Substitutions in a minibinder against an Arcobacteraceae DUF1007 protein

The target is a DUF1007 domain-containing protein from Arcobacteraceae.

Target sequence: MKNIFLSILVMNSLAFCHPHYFLDSKLEIKEDSIRNIWKFDRLNSRILMFEFDRNRNNKFEENEKKEFIKTHFKKLKSNNYNIFLADEEGEYLIKPENSNIVFENKKVQIIFDINHKLLKETTICLIDEKIYMAYRLEELKSSFNTEIQKSEYDYCVGVYK

Starting binder sequence: MEELLSRMSPADRRKFEAHVNLIPRNASPEEREKRAERIFKKFRKYMSKEDFEALKELLLRAR

Co-folded model of the target and the binder:
């Protein structure tokens, strides 16, 4: 048995693949839009609220929402907001619309829309290449046929008209 | 195909596998071949011509 080699490989893999945030995500897929809801777990939600809820009323005030979007959410643009969107015509840059952040039921949620006209075969993946944010598909609503491929920290959905 | 997957970054591998595995089960042979062509175009930096022919064969047999 070559225990030294196996042990070193396993330990190194685990040390580099540790998400900071675990997100339960919801997708709502329509003909011309994709709604995303990213829900933080309770622990990370409490941490975020300590950072942004300055008057301790358990709500995001409008200026706090704008600050979060500017300082945290928009930084995801460099990694296309952790979304891979592709169809038979190409791959797409994500331009979030109607972005919002709320605190409901003790969890912080990021909500945004993607304006995208669905073609015959569309693939949508929520993948953070750095595994800083891990995505679990909690709910999928779709006007179209779908198939789902899940991994430990990310998922993909095929959408078929 | 295992050799090809080992050359990909983890994120690109998951994207590639999604394209391969999320083909509609009732796709015609023509649709499967077009799918292989689109996958080859998207992942060309990893795929040789031999990889492309293997992918076509895989998709034509897949469900």
């Amino acid at each position: 048995m070559k225990n030294i080699f196996l042990s070193i490989l396993v330990m190194n893999s685990l040390a580099f693949c540790h998400p900071h945030y675990f997100l339960d995500s919801k997708l709502e897929i329509k003909e011309d839009s994709i709604r995303n809801i990213w829900k933080f777990d309770r622990l990370n939600s409490r941490i975020l609220m300590f950072e942004f809820d300055r008057n301790r009323n358990n709500k995001f005030e409008e200026n706090e929402k704008k600050e979060f979007i500017k300082t945290h959410f928009k930084k995801l643009k460099s990694n296309n907001y952790n979304i891979f969107l592709a169809d038979e015509e190409g791959e797409y840059l994500i331009k979030p619309e109607n972005s919002n952040i709320v605190f409901e039921n003790k969890k912080v949620q990021i909500i945004f829309d993607i304006n995208h006209k669905l073609l015959k075969e569309t693939t949508i993946c929520l993948i953070d290449e750095k595994i800083y944010m891990a995505y679990r598909l909690e709910e999928l609503k779709s006007s179209f046929n779908t198939e789902i491929q899940k991994s430990e920290y990310d998922y993909c959905v095929g959408v078929y008209k | 195909m295992e050799e090809l997957l080992s050359r990909m970054s983890p994120a690109d591998r998951r994207k590639f596998e999604a394209h391969v595995n999320l083909i509609p089960r009732n796709a015609s042979p023509e649709e499967r071949e077009k799918r292989a062509e689109r996958i080859f175009k998207k992942f060309r930096k990893y795929m040789s011509k031999e990889d492309f022919e293997a992918l076509k064969e895989l998709l034509l047999r897949a469900r």

All structures and binding outcomes described here are computed, not measured.

Trial 1 makes N21M/L22M in the starting binder, our first incumbent, or best design so far. N21, in helix 2, grazes target E147 and Q149, while loop residue L22 rests on target E147 and C156 and has a backbone hydrogen bond to Y160. Upon substitution, the complex is predicted to form less readily. No reliable pose emerges, so the cause is uncertain, though flexible methionine may fill leucine's place less neatly.

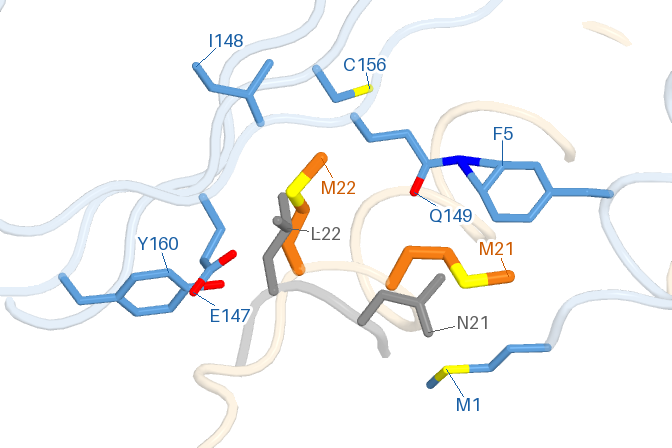
Binder N21M/L22M near target E147, Q149, C156 and Y160, with old side chains gray, new ones orange and target residues blue. The close-ups each come from a single predicted structure, whose polar contacts are dashed; the description keeps to bonds found in a majority of the models.

Trial 2 tries A18L/R35L. A18, in helix 2, touches target C156 and has a backbone hydrogen bond to Q149; R35, in helix 3, forms a salt bridge with target E121. When the pair is modeled, the complex is destabilized and its geometry is uncertain. Leucine may crowd the space at 18, and at 35 it cannot pair with an acid.

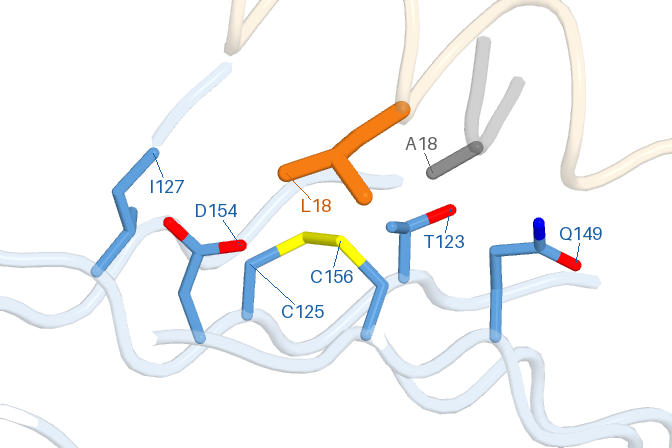
Binder A18L beside target C125, Q149 and C156.

Trial 3 introduces R14T/K15F in helix 2. R14 lies against target D154 in a salt bridge, and K15 lies on target F84 and I127. Against the incumbent, the variant is predicted to bind more weakly. With no dependable pose, neither substitution can be singled out, but a rigid ring may fit poorly where lysine's slender chain lay.

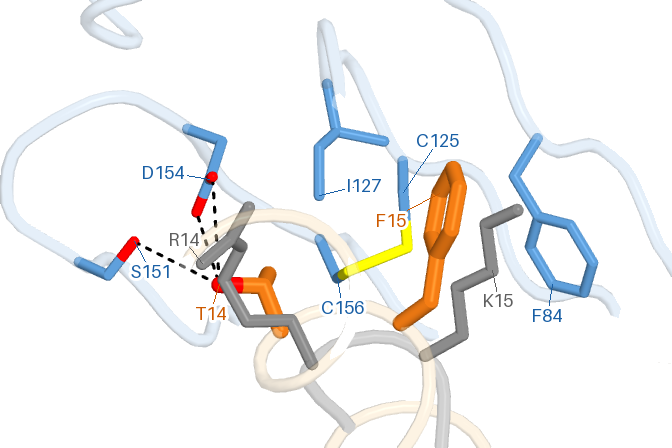
Binder R14T/K15F with target F84, I127 and D154.

Trial 4, R14A/N21D, changes the arginine paired with target D154 and the asparagine brushing target E147 and Q149. The complex is expected to form less readily, and the binder finds no convincing position. Alanine offers little packing surface, and aspartate may be repelled by target E147.

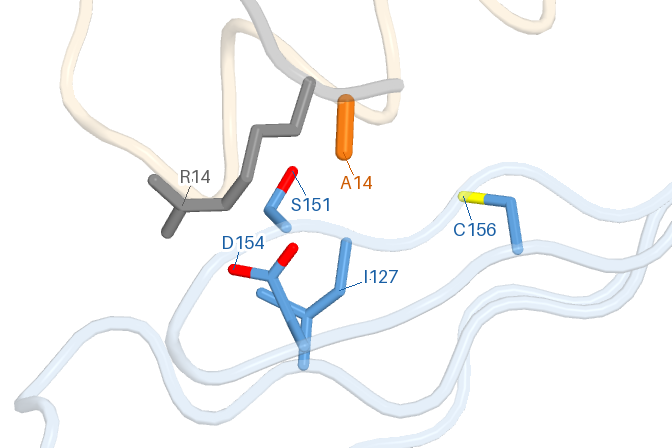
Binder R14A near target I127, S151 and D154.

Trial 5 makes A11E/R25L. A11, in helix 2, sits against target E129, and loop residue R25 just reaches target E147. In the model, the complex is destabilized, with no trustworthy new contacts. Charge is a plausible cause, since the variant adds an acid beside one target glutamate and removes a base near another.

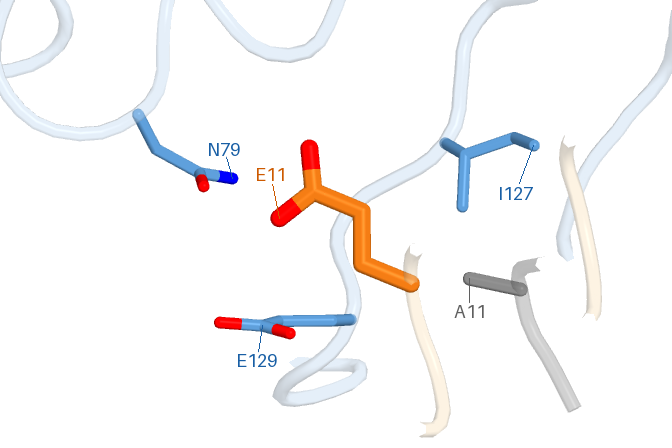
Binder A11E beside target I127 and E129.

Trial 6, A18H/P24V, replaces the alanine against target C156 and the loop proline resting on target Y160. With these substitutions, the complex is predicted to form less readily. The pose is unresolved, but histidine may be too bulky at 18, and losing proline may loosen the loop.

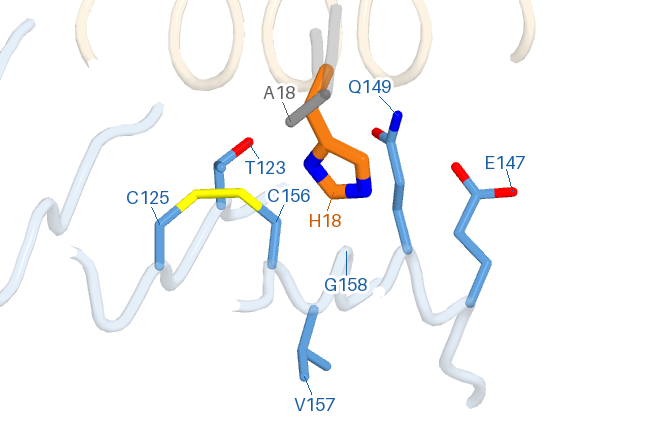
Binder A18H among target T123, Q149 and C156.

Trial 7 tests A11D/K42Y. A11 touches target E129, and K42, in helix 3, donates a hydrogen bond to the backbone of target D87. Computed binding is weaker than for the incumbent, still the starting design. The variant cannot be placed reliably; aspartate may repel target E129, and tyrosine's separate effect is unknown.

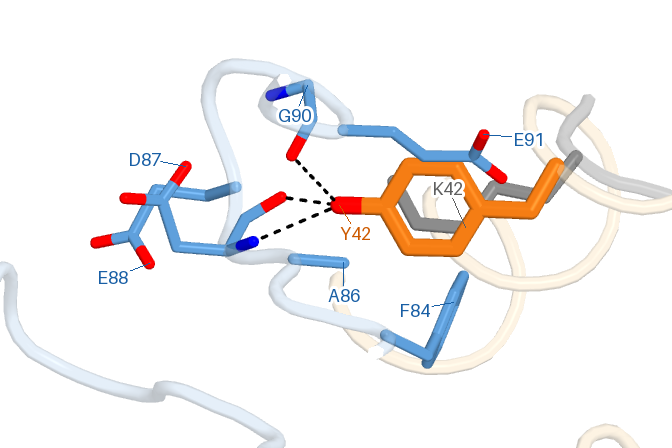
Binder K42Y near target F84, D87 and E91.

Trial 8 makes L22F/I23L in the loop. L22 contacts target E147, C156 and Y160, while I23 only skims E147 and Y160. When the pair is modeled, the complex is about as stable as before, so the incumbent stays.

F22 keeps leucine's contacts and spreads onto target T123, I148, Q149, V157 and G158. Target Q149 now hydrogen bonds with binder R14 and N21 instead of A18. Binder K42 reaches target E91, but binder R38 loses its salt bridge to target E121. There appears to be room for a ring at 22, with gains and losses perhaps canceling.

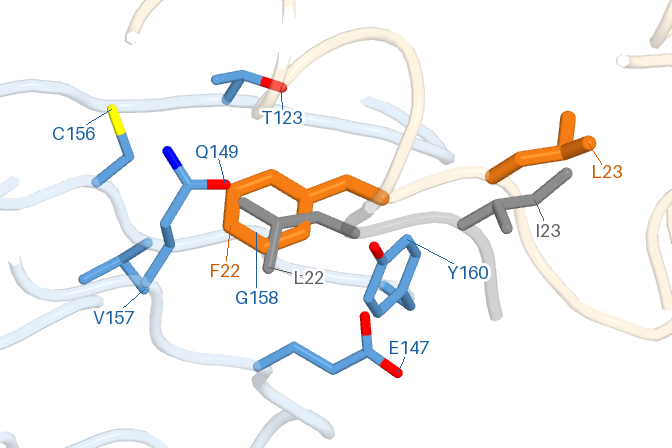
Binder L22F/I23L with target T123, E147, C156 and Y160.

Trial 9, I23R/K42M, replaces the isoleucine skimming target E147 and Y160 and the lysine bonded to target D87. Upon this change, the complex is predicted to form far more readily, and the variant becomes the incumbent.

R23 makes a backbone hydrogen bond to target Y160, and M42 settles against target F84, A86 and E91. Elsewhere, binder H19 gains contact with target T123, binder L22 with target Q149, and binder R63 forms a salt bridge with target E147. Methionine's flexible, nonpolar chain plausibly suits the surface around target F84, although the gain belongs to the pair.

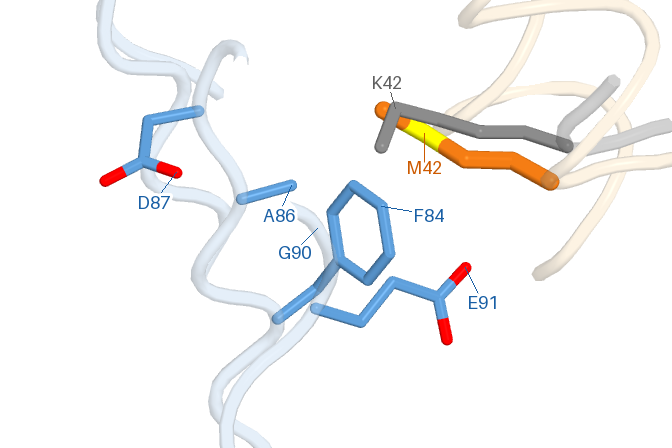
Binder K42M beside target F84, A86, D87 and E91.

Trial 10 applies E31Y/R63K to this new incumbent. E31, in helix 3, pairs with target K120, and the terminal R63 with target E147. The variant is predicted to bind far more weakly and has no credible pose. Lysine retains the charge at 63, which makes the lost charge at 31 the likelier cause, though lysine's shorter reach could matter too.

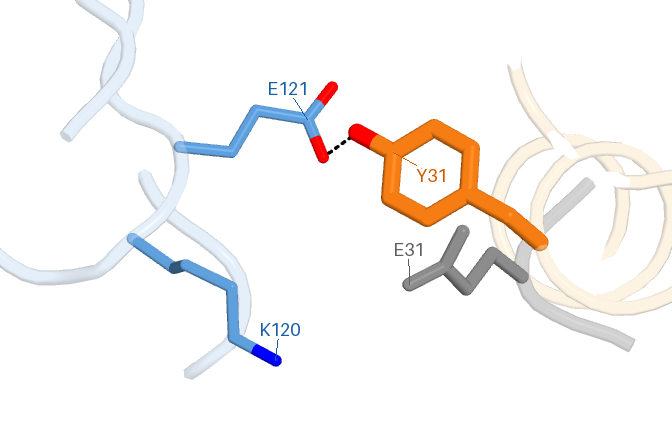
Binder E31Y with target K120 and E121.

Trial 11 makes L22E/R23N. L22 now lies across target E147, Q149, C156, V157 and G158, and both binder residues have backbone hydrogen bonds to target Y160. The modeled complex is greatly destabilized, with no settled arrangement. Burying a glutamate next to target E147 would probably be costly and could disturb those backbone bonds.

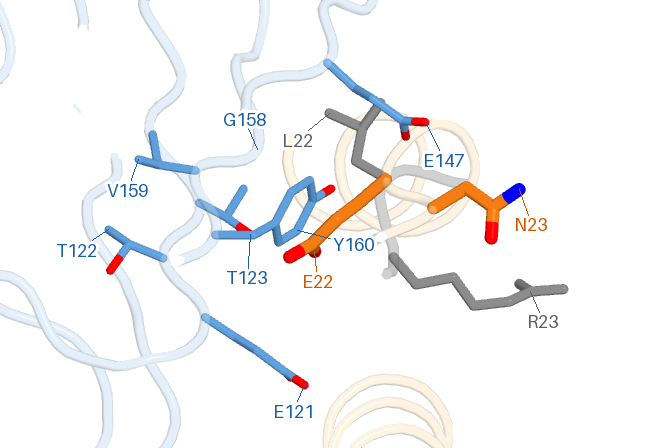
Binder L22E/R23N, overlaid on the incumbent's pose, near target E147, G158 and Y160.

Trial 12, K15Y/R35I, alters the lysine on target F84 and I127 and the arginine paired with target E121. The complex is expected to form far less readily, and its contacts cannot be read with confidence. Two earlier suspects recur together: a ring at 15 and an uncharged residue at 35.

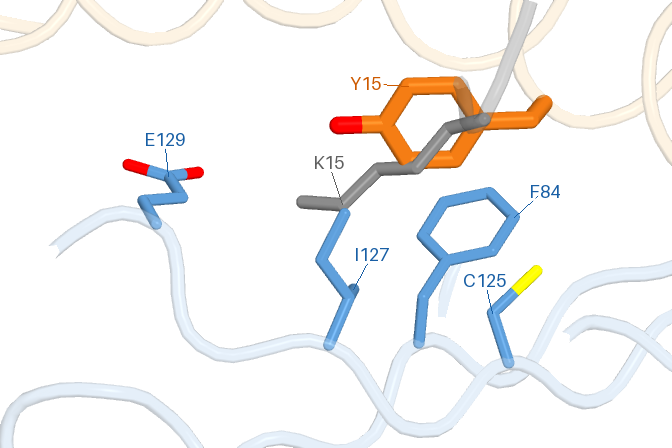
Binder K15Y near target F84, I127 and E129.

Trial 13 tries P24I/M42K. P24 rests on target E121 and Y160, and M42 on target F84, A86 and E91. Relative to the incumbent, predicted binding is far weaker, with no clear pose. Restoring lysine may sacrifice nonpolar packing, but losing proline's hold on the loop's shape could also explain the result.

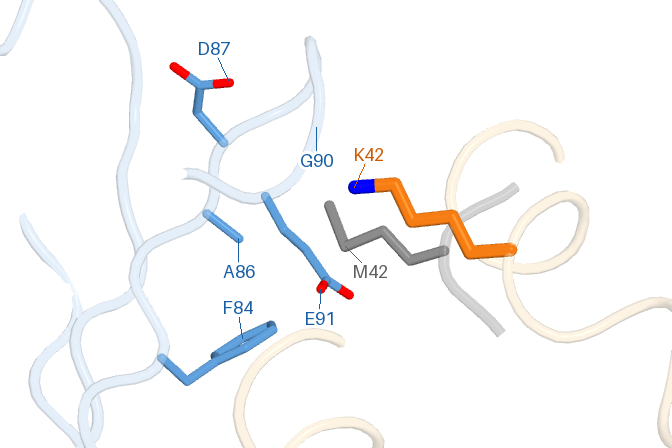
Binder M42K beside target F84, A86 and E91.

Trial 14 makes R14I/H19L in helix 2. R14 has its salt bridge with target D154, and H19 touches target F84 and T123. When these substitutions are modeled, the complex is greatly stabilized, and both are carried forward in a new incumbent.

I14 nestles against target I127 and D154 and has a backbone hydrogen bond to Q149. L19 keeps histidine's partners, while binder M42 trades target A86 for G90. Branched nonpolar side chains probably suit target F84 and I127, though their separate effects are unknown. The salt bridge at 14 appears dispensable, so any harm from threonine or alanine earlier may reflect too little packing.

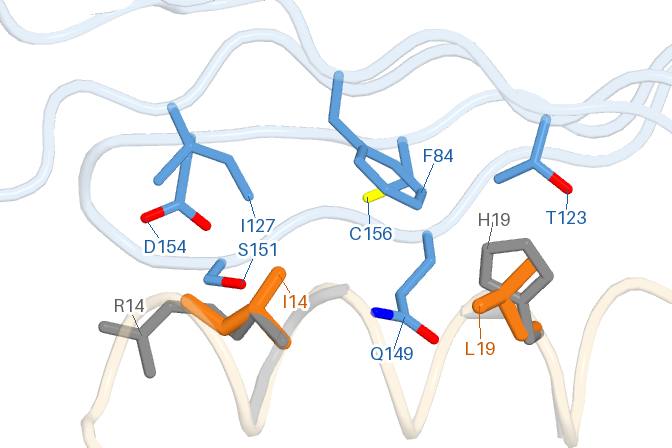
Binder R14I/H19L with target F84, T123, I127 and D154.

Trial 15 tests K15F/P24W, changing the lysine on target F84 and I127 and the proline on target E121 and Y160. The complex is predicted to form far less readily. No firm pose explains why, but the result matches every earlier trial that puts a ring at 15 or removes P24.

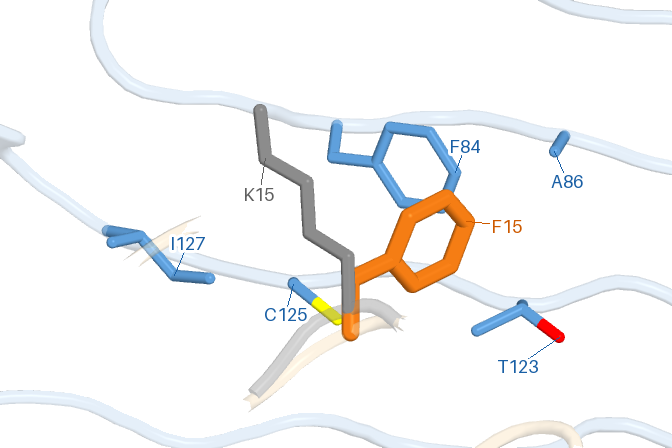
Binder K15F, overlaid on the incumbent's pose, near target F84, C125 and I127.

Trial 16 introduces E33I/R35K in helix 3. E33 has no lasting contact with the target, and R35 pairs with target E121. The variant is predicted to bind more tightly than the incumbent and replaces it. K35 keeps the salt bridge and also lies against target E121, suggesting a closer fit. I33 makes no steady contact either, so the interface does not explain any part it plays.

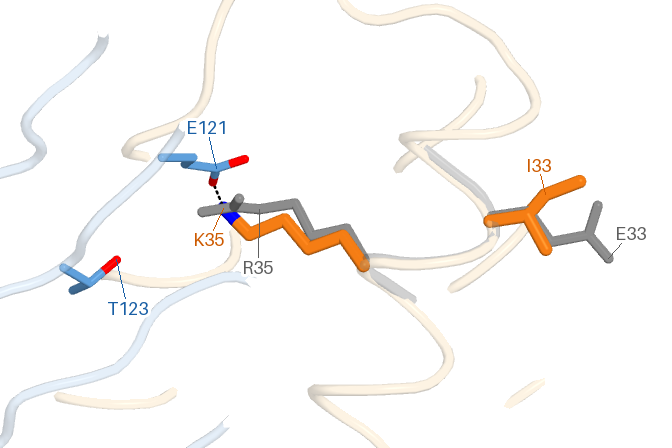
Binder E33I/R35K with target E121 and T123.

The best design overall carries R14I/H19L/I23R/E33I/R35K/K42M. Its modeled interface is confident, and it is predicted to bind far better than the start.

Final sequence: MEELLSRMSPADRIKFEALVNLRPRNASPEERIKKAERIFKMFRKYMSKEDFEALKELLLRAR

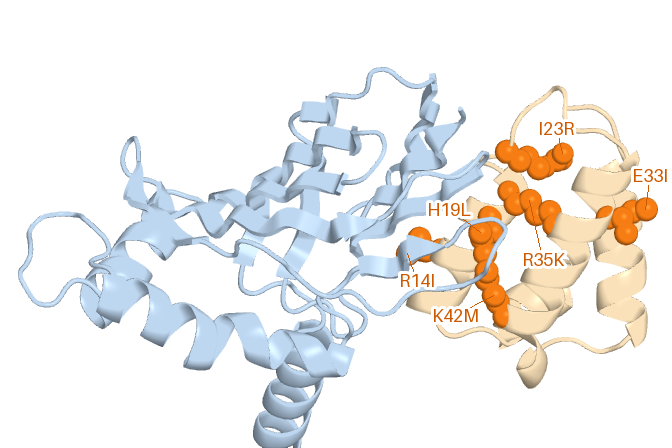
The whole final complex, with the target pale blue, the binder pale orange and side chains that differ from the start as orange spheres.

The predictions favor a binder that lays aliphatic side chains on the target's strands. In helix 2, that means I14 against target I127, L19 against target F84 and T123, a small A18 against target C156, and the flexible chain of K15 across target F84 and I127. In the loop, they favor leucine at 22, with phenylalanine tolerated, backbone hydrogen bonds from L22 and R23 to target Y160, and proline at 24. Methionine is favored at 42, where it ends up against target G90 and E91.

Around this center, the predictions favor complementary charges: binder E31 with target K120, binder K35 with target E121, and binder R25 and R63 with target E147. Binder R38 also rests on target E88, and binder A11 on target E129. The models disfavor acids at binder positions 11, 21 and 22, aromatic rings at 15, bulk at 18, small residues at 14, replacement of P24, and loss of charge at 31 or 35. Because every substitution is tested with a partner, these preferences are inferences, firmest where different pairings agree.